Nanobody variants against heart fatty acid-binding protein

The starting design is a nanobody (VHH) modelled against heart fatty acid-binding protein, which carries fatty acids inside cells. All structures and changes in binding described here are computed, with none measured in an experiment.

Target sequence: MADAFAGTWKLVDSKNFDDYMKSIGVGFATRQVASMTKPTTIIEINGDTIILKTQSTFKNTEISFKLGVELDKTTADDRKVKSTVTLDGGKLVHVQKWDGQETKLVRELVDGKLILTLTHNNVVCTRTYEKEA

Starting nanobody: AVQLQASGGGFVQPGGSLRLSCAASGFTFSKFVTGWFRQAPGKEREFVSAINPGGGGTYYADSVKGRFTISRDNSKNTVYLQMNSLRAEDTATYYCAAFKAKDPTSPDFPEYWGQGTQVTVSS

Modelled complex:
Amino acid sequence: MADAFAGTWKLVDSKNFDDYMKSIGVGFATRQVASMTKPTTIIEINGDTIILKTQSTFKNTEISFKLGVELDKTTADDRKVKSTVTLDGGKLVHVQKWDGQETKLVRELVDGKLILTLTHNNVVCTRTYEKEA
Amino acid sequence: AVQLQASGGGFVQPGGSLRLSCAASGFTFSKFVTGWFRQAPGKEREFVSAINPGGGGTYYADSVKGRFTISRDNSKNTVYLQMNSLRAEDTATYYCAAFKAKDPTSPDFPEYWGQGTQVTVSS
């Protein structure tokens, strides 16, 4: 089921990303630069392990999730962030929690495209990716 | 203590040039994106330019492309903005900022800001 998400995905459309970043508390300077980037997302699937890589001129990142297993991290300013990724109704659902708040990052496949829906406090951002041939 | 000290502002006639400098201390400068922002009286602060930690990636607002050039010297913990062909609408307080590049869908984004330097472009 999750295997269909595997691949290299290139950002082709983004709606409301600045509003989403502002809602989750991303600082002004970071939002300006991040909004100018068009990242590539690489998804690798190995059993119940999902490796999510983001590549851009801004930053390259890699994180590994086990489906249903909560990850803990402590930020540089001593905040605690908890992440869980599940497969729900054919969608990859990533929930991040911090300071009594929650954001959802939902990935789904629609007509061969990867649709990333970001939500926080009724702010909704939609980012569309196409598979890199 | 973190400091970002901007300098090099001043009065200049339209068509002139200025070079801004921002000296950083209190953090590992070479690991941070740094950039310039500006705010004119009665207007919101706006993005001008930014440069990646290694110096290879640069970003410019459309209003300054071709006129302004950002650079950095990690050995001096300093970021620069060369401003050419200045216009009256470039009049503003110019601020430098630094932040670590992180996943922008994560709430973990501390930023550092300088005090700013005034640039006035007038006849």

Residues are numbered sequentially along each chain, without an antibody numbering scheme. The nanobody's framework residues F37, R45, F47 and W113 lie against the target helix spanning F28 to M36, as do F99 and E111 of the CDR3 loop. From CDR2, N52 and Y59 hydrogen-bond to the backbone of target T57. The middle of CDR3 reaches across to the target's strands, meeting K73, R79 and Q96. Each variant is made from the best design so far, called the incumbent, and compared with it.

Binder T105, in CDR3, rests against target Y20, L105 and L118, and its backbone hydrogen-bonds to target Q96. Is T105L an upgrade over the incumbent for binding? No, it is predicted to be a sideways move. The leucine trades target Y20 for F17 and keeps the other contacts, while binder A101 gains a backbone hydrogen bond to target K59. One nonpolar contact seems to stand in for another, and the starting design remains the incumbent.

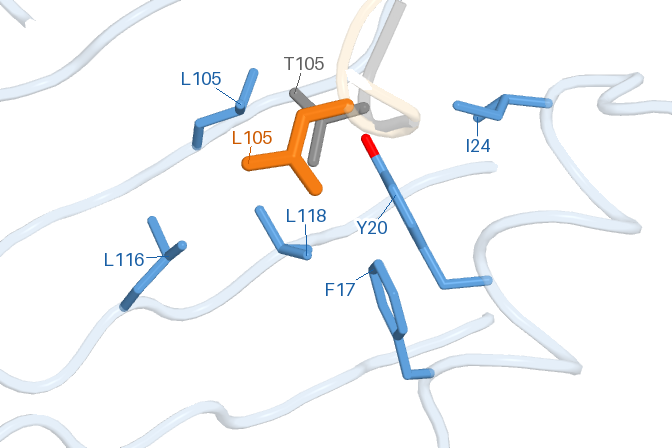
T105L, with the old side chain in gray, the new one in orange and target residues including F17, Y20, L105 and L118 in blue. Dashes in these pictures mark polar contacts in a single prediction; a bond that most other predictions lack is treated as absent in the text.

Binder E111 lies against target G27 and A29, hydrogen-bonding to the backbone of F28, A29 and T30 and to the T30 side chain. Does the E111Y variant gain or lose affinity compared with the incumbent? It loses predicted affinity and is set aside. Tyrosine touches only target G27, and the hydrogen bonds are gone. The first turn of a helix exposes backbone NH groups that suit a carboxylate, so the likely cost is the loss of this helix cap.

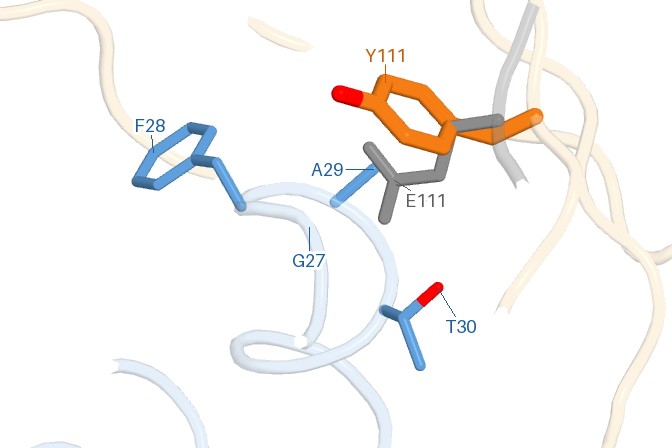
E111Y beside target G27, F28, A29 and T30.

In CDR3, S106 hydrogen-bonds to K73 on a target strand. Would S106F likely compromise the binder's hold on the target? Unlikely; the modelled hold stays about the same, and serine is retained. Phenylalanine lies against target K73, T75 and V81. Nearby, binder D108 gains a hydrogen bond to the backbone of target A76, and binder F109 meets target R79. The added contacts may simply offset the lost polar bond.

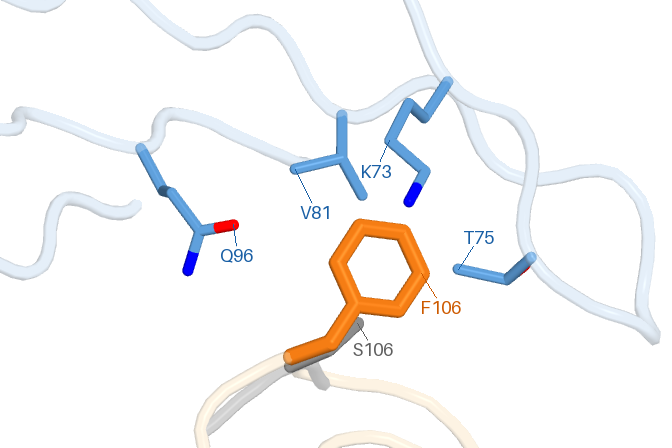
S106F with target K73, T75, V81 and Q96.

Binder P107, also in CDR3, sits against target V81 and W98 and makes a backbone hydrogen bond to target R79. Is P107R an upgrade for binding? No, the prediction is a downgrade. Arginine keeps the packing and bonds to the backbone of target I24, but it loses the bond to R79 and brings a positive charge close to that residue. Binder A101 and P104 also lose touch with target K59 and A34, respectively. Charge repulsion is a plausible cause.

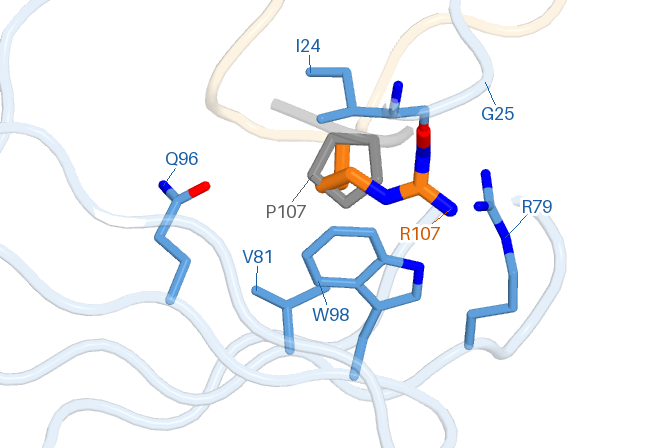
P107R among target I24, R79, V81 and W98.

At the base of CDR3, A97 only grazes target A29. Does the A97L variant gain or lose affinity? It is computed to lose affinity. Leucine makes fuller contact with target A29, while farther along the loop binder T105 parts from target L118. The contacts do not clearly explain the loss, though extra bulk at the loop's base could disturb how the rest of it sits.

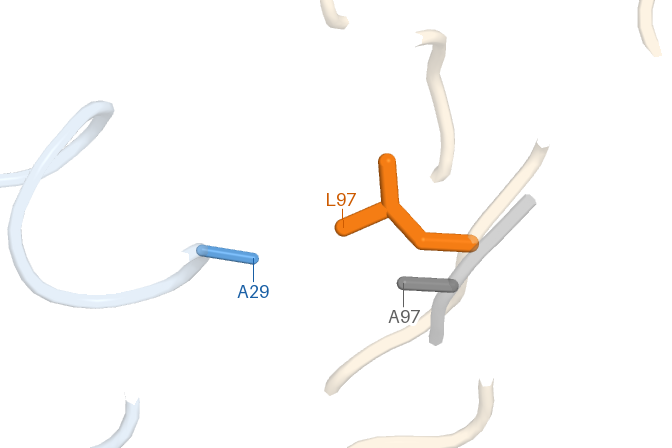
A97L next to target A29.

In CDR2, N52 hydrogen-bonds to the backbone of T57 in a target loop. Would N52S weaken the binder's hold? Probably not; the predicted hold is about the same. The shorter serine only brushes target T57 and gives up the bond, which suggests that this bond contributes little. With nothing gained, the incumbent keeps asparagine.

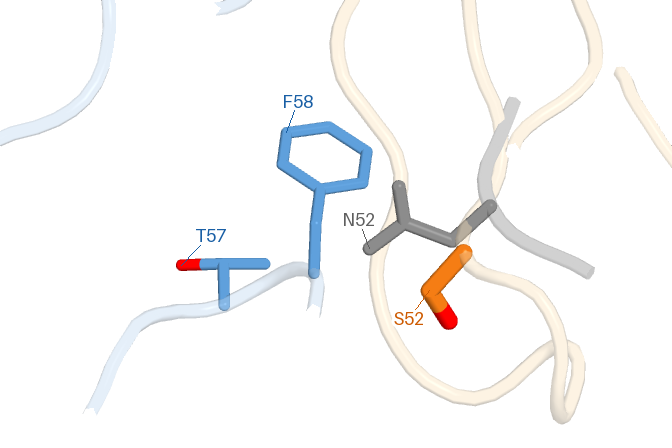
N52S near target T57 and F58.

Binder E111 caps the target helix through its hydrogen bonds to F28, A29 and T30. Is E111I an upgrade over the incumbent? No, it is a large downgrade in predicted binding. Isoleucine still touches target G27 and A29 but makes none of those bonds. The framework suffers too, as binder F37, R45 and W113 lose contact with target Q32, F28 and A29, respectively. The glutamate appears to help seat this whole helix against the nanobody.

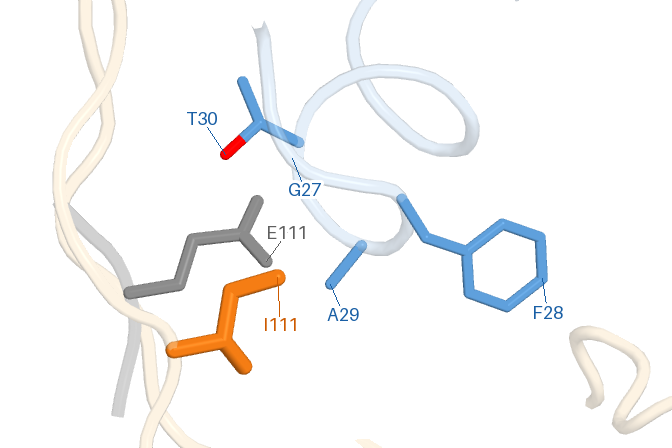
E111I with target G27, F28, A29 and T30.

Binder F99, in CDR3, nestles among target A29, T30, V33 and F58. Does the F99Y variant gain or lose affinity? It loses affinity in the model. Tyrosine keeps the helix contacts but leaves target F58, while binder D108 gains a hydrogen bond to the backbone of target A76. The added hydroxyl finds no hydrogen-bond partner on the target and may be costly to fit into this largely nonpolar patch.

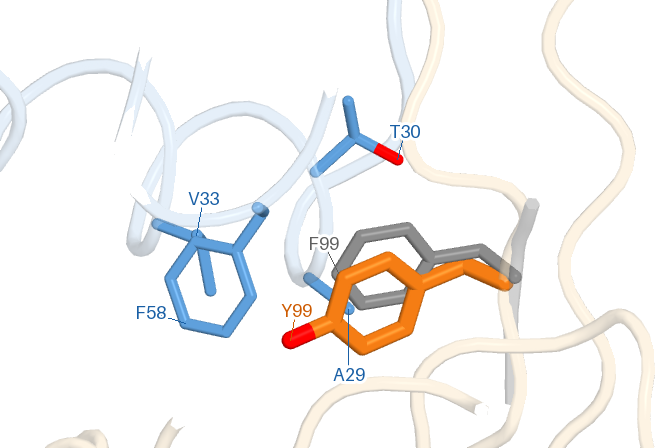
F99Y among target A29, T30, V33 and F58.

In CDR3, A101 touches target F58 and K59. Would A101P likely compromise the hold? Unlikely; the hold is expected to stay much the same, and the edit is not kept. Proline touches the same residues, and binder Y59 gains a hydrogen bond to target T57. The loop apparently accepts a more rigid residue here without benefiting from it.

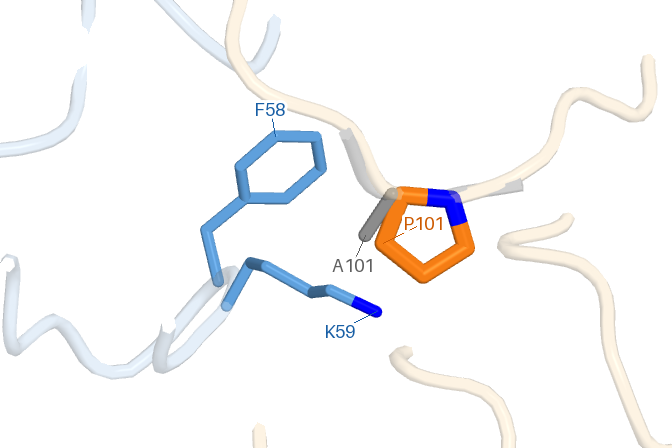
A101P beside target F58 and K59.

Binder T105 still contacts target Y20, L105 and L118, with its backbone bonded to target Q96. Is T105E an upgrade for binding? No, it is a predicted downgrade. Glutamate touches target F17, forms a salt bridge with target R127 and hydrogen-bonds to target Y129, but gives up the threonine's contacts. Binder A101 also loses target K59, and binder P104 loses target M21. Reaching the new partners may pull the loop from a better position, so a new salt bridge alone does not guarantee a gain.

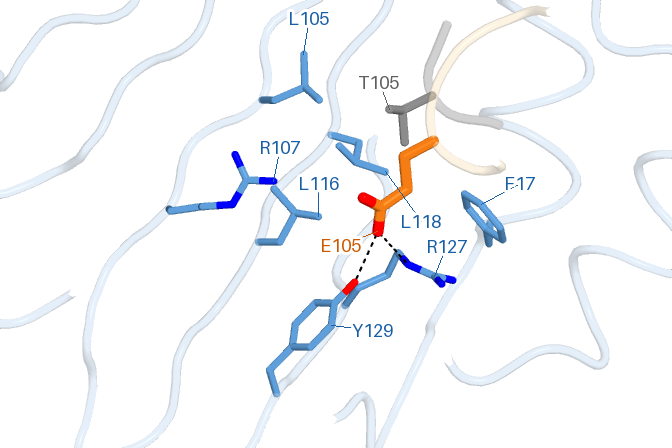
T105E with target F17, L105, L118, R127 and Y129.

Binder A101 offers only a small side chain to target F58 and K59. Does the A101M variant gain or lose affinity? Neither; predicted affinity is conserved. Methionine reaches target V33 and A34, keeping F58 but leaving K59. Its neighbours rearrange: binder F47 moves from target Q32 to V33, binder Y59 shifts its packing from target V33 to T57, and target F58 meets binder N52 in place of F99. These exchanges seem to cancel out.

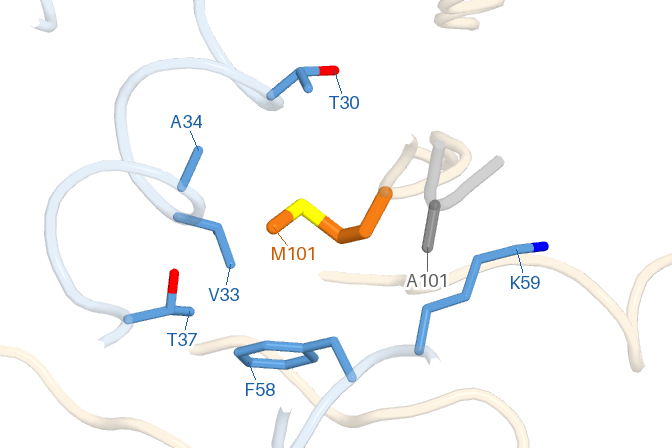
A101M among target V33, A34, F58 and K59.

In CDR2, Y59 leans on target V33 and M36 and hydrogen-bonds to the backbone of target T57. Would Y59W loosen the binder's hold? Probably not; the computed hold is essentially unchanged. Tryptophan covers target V33, M36, T57 and F58 and bonds to target T37 instead, while binder A101 gains a backbone hydrogen bond to target K59. Either aromatic residue seems to serve this surface, and tyrosine stays.

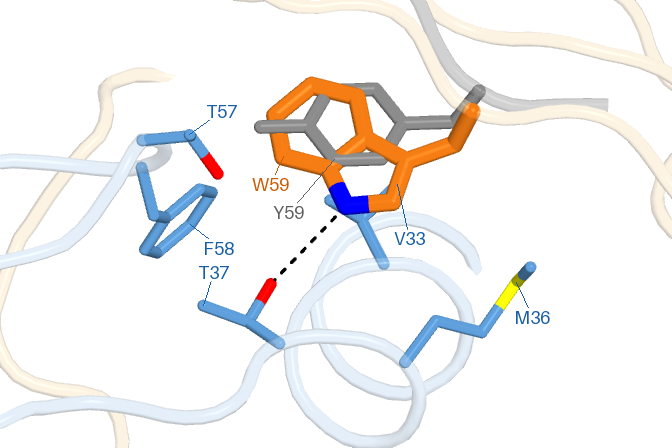
Y59W with target V33, M36, T37, T57 and F58.

Binder E111 touches target G27 and A29 while bonding to the start of the target helix. Is E111P an upgrade over the incumbent? No, it is a downgrade in modelled binding. Proline keeps only the contact with target A29, and binder R45 and W113 lose target F28 and A29, respectively. Binder D108 picks up a hydrogen bond to target T30, apparently too little to compensate. Like tyrosine and isoleucine, proline cannot reproduce the carboxylate cap, which probably explains their shared direction.

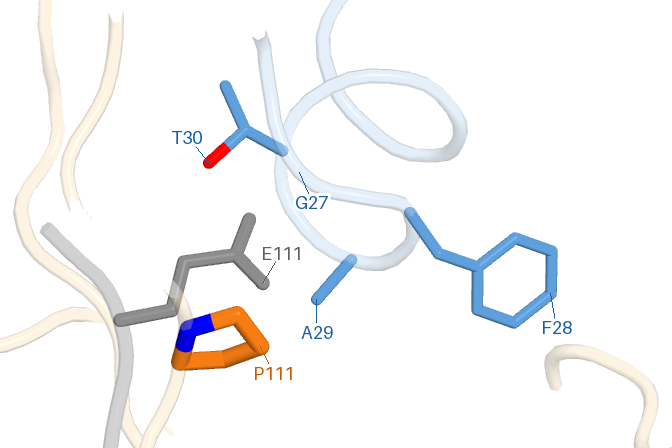
E111P near target G27, F28, A29 and T30.

In CDR3, K102 makes only glancing contact with target F58 and K59. Does the K102F variant gain or lose affinity? It gains predicted affinity and becomes the incumbent. Phenylalanine settles among target F17, M21, I24 and V26, and the binder's pose shifts. Binder N52 now meets target F58, binder T105 meets target I63, and the backbone of binder P104 bonds to target Q96. In exchange, binder F47, Y59 and F99 lose target Q32, V33 and F58, respectively. The likely benefit is that a charged side chain with little to do gives way to a ring that fills a hydrophobic cluster.

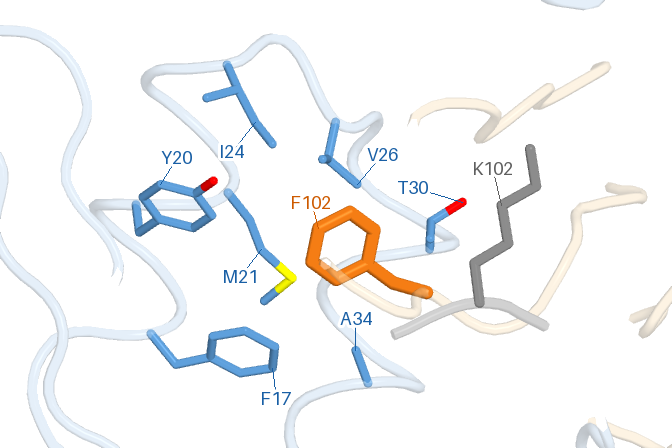
K102F, with the old binder laid onto the new pose, among target F17, M21, I24 and V26.

With K102F carried forward, binder F99 touches target A29, T30 and V33. Would F99W likely compromise the hold? Unlikely; the predicted hold stays about the same, and F99 is retained. Tryptophan keeps those contacts, while binder F102 gains target T30 and binder A101 loses target F58. There seems to be room for a larger ring. That would fit tyrosine's hydroxyl being the earlier problem, although tyrosine was tried in the previous pose.

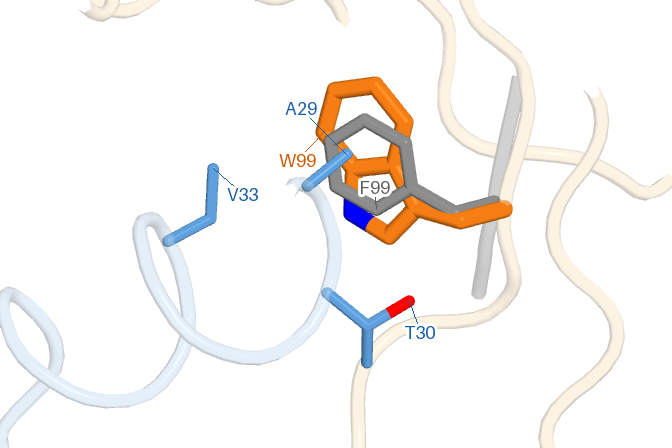
F99W against target A29, T30 and V33.

Binder P107 now rests on target K73, T75 and V81, with its backbone still bonded to target R79. Is P107H an upgrade for binding? No, the model makes it a sideways move, so proline stays. Histidine contacts target I24, V81, Q96 and W98, keeps the backbone bond and adds hydrogen bonds to target R79 and Q96. The cost of taking a polar ring out of water may offset these bonds. Unlike arginine, histidine is mostly uncharged, which could be why it is tolerated.

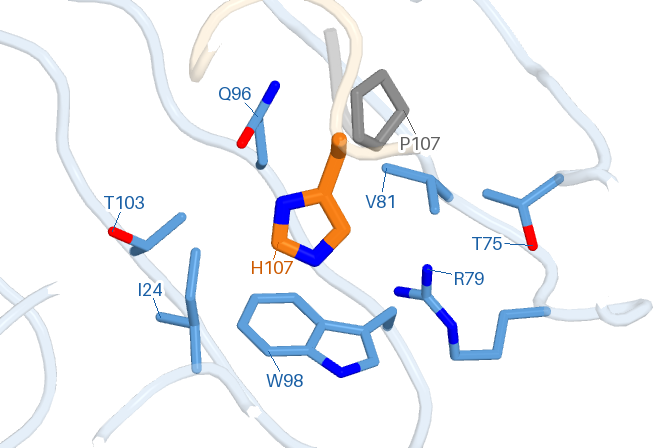
P107H among target I24, R79, V81, Q96 and W98.

In the incumbent, binder T105 touches target I63 and F65, hydrogen-bonds to target R107 and bonds through its backbone to target Q96. Does the T105D variant gain or lose affinity? It is predicted to gain affinity, and T105D joins K102F in the incumbent. Aspartate keeps the backbone bond, lies against target L52 and H94, hydrogen-bonds to that histidine and forms a salt bridge with target R107. Binder D108 also meets target K73. The short acid probably succeeds by pairing charges while preserving the bond to Q96, which glutamate lost. Glutamate was tried before the pose shifted, however, so length may not be the whole difference.

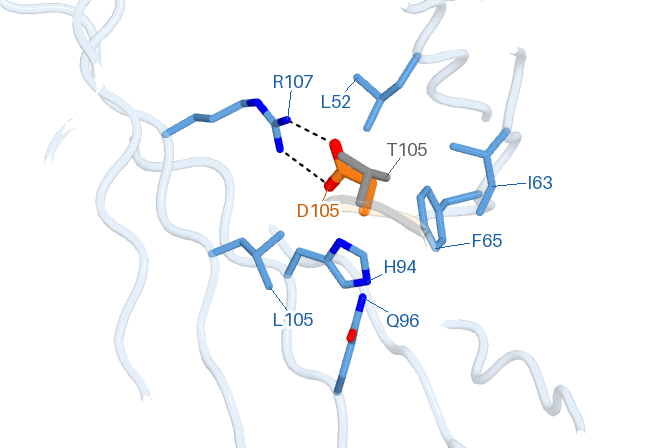
T105D with target L52, I63, F65, H94, Q96 and R107.

Binder S106 now does little more than skim target Q96. Would S106D likely compromise the hold? Unlikely; the hold is predicted to tighten, and the edit is kept. Aspartate forms a salt bridge with target K73. Phenylalanine touched this lysine in the earlier pose without benefit, which suggests that matching its charge matters more than covering it.

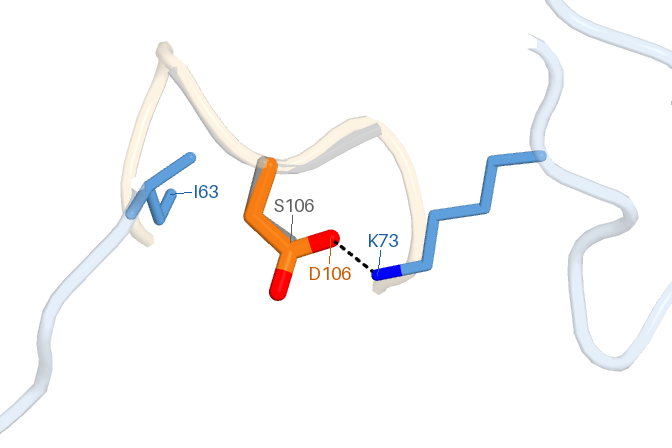
S106D near target I63 and K73.

The best design overall is K102F+T105D+S106D. Its predicted binding is far better than that of the starting design, and its interface is modelled with confidence.

Final nanobody: AVQLQASGGGFVQPGGSLRLSCAASGFTFSKFVTGWFRQAPGKEREFVSAINPGGGGTYYADSVKGRFTISRDNSKNTVYLQMNSLRAEDTATYYCAAFKAFDPDDPDFPEYWGQGTQVTVSS

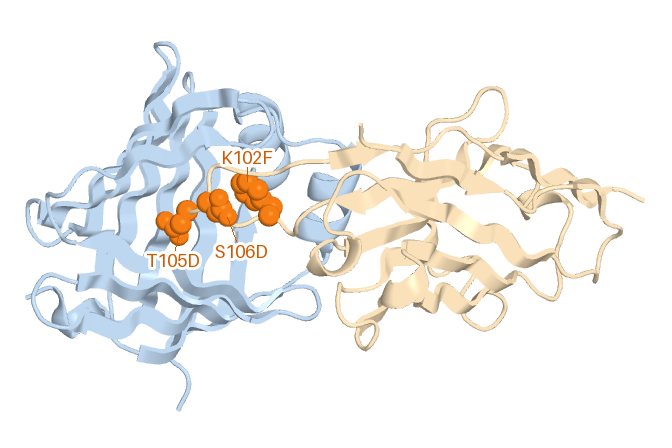
The whole final complex, with the target in pale blue, the binder in pale orange and the side chains of K102F+T105D+S106D as orange spheres.

The predictions favor a binder whose CDR3 matches both the hydrophobic and the basic parts of this target. Phenylalanine at binder position 102 suits the cluster of target F17, M21, I24 and V26. With it in place, aspartates at binder positions 105 and 106 pair with target R107 and K73, while the loop's backbone bonds to target Q96 and R79. Glutamate is favored at binder position 111, where it caps the helix beginning at target F28. Binder F37, R45, F47 and W113 line that helix, together with phenylalanine or tryptophan at position 99.

Binder positions 52, 59 and 101 accept the alternatives tried, with no clear predicted gain even where contacts are added. The predictions argue against removing the carboxylate at binder position 111, placing arginine at 107 beside target R79, enlarging 97 to leucine, adding a hydroxyl to the ring at 99 and, at least in the starting pose, using glutamate at 105.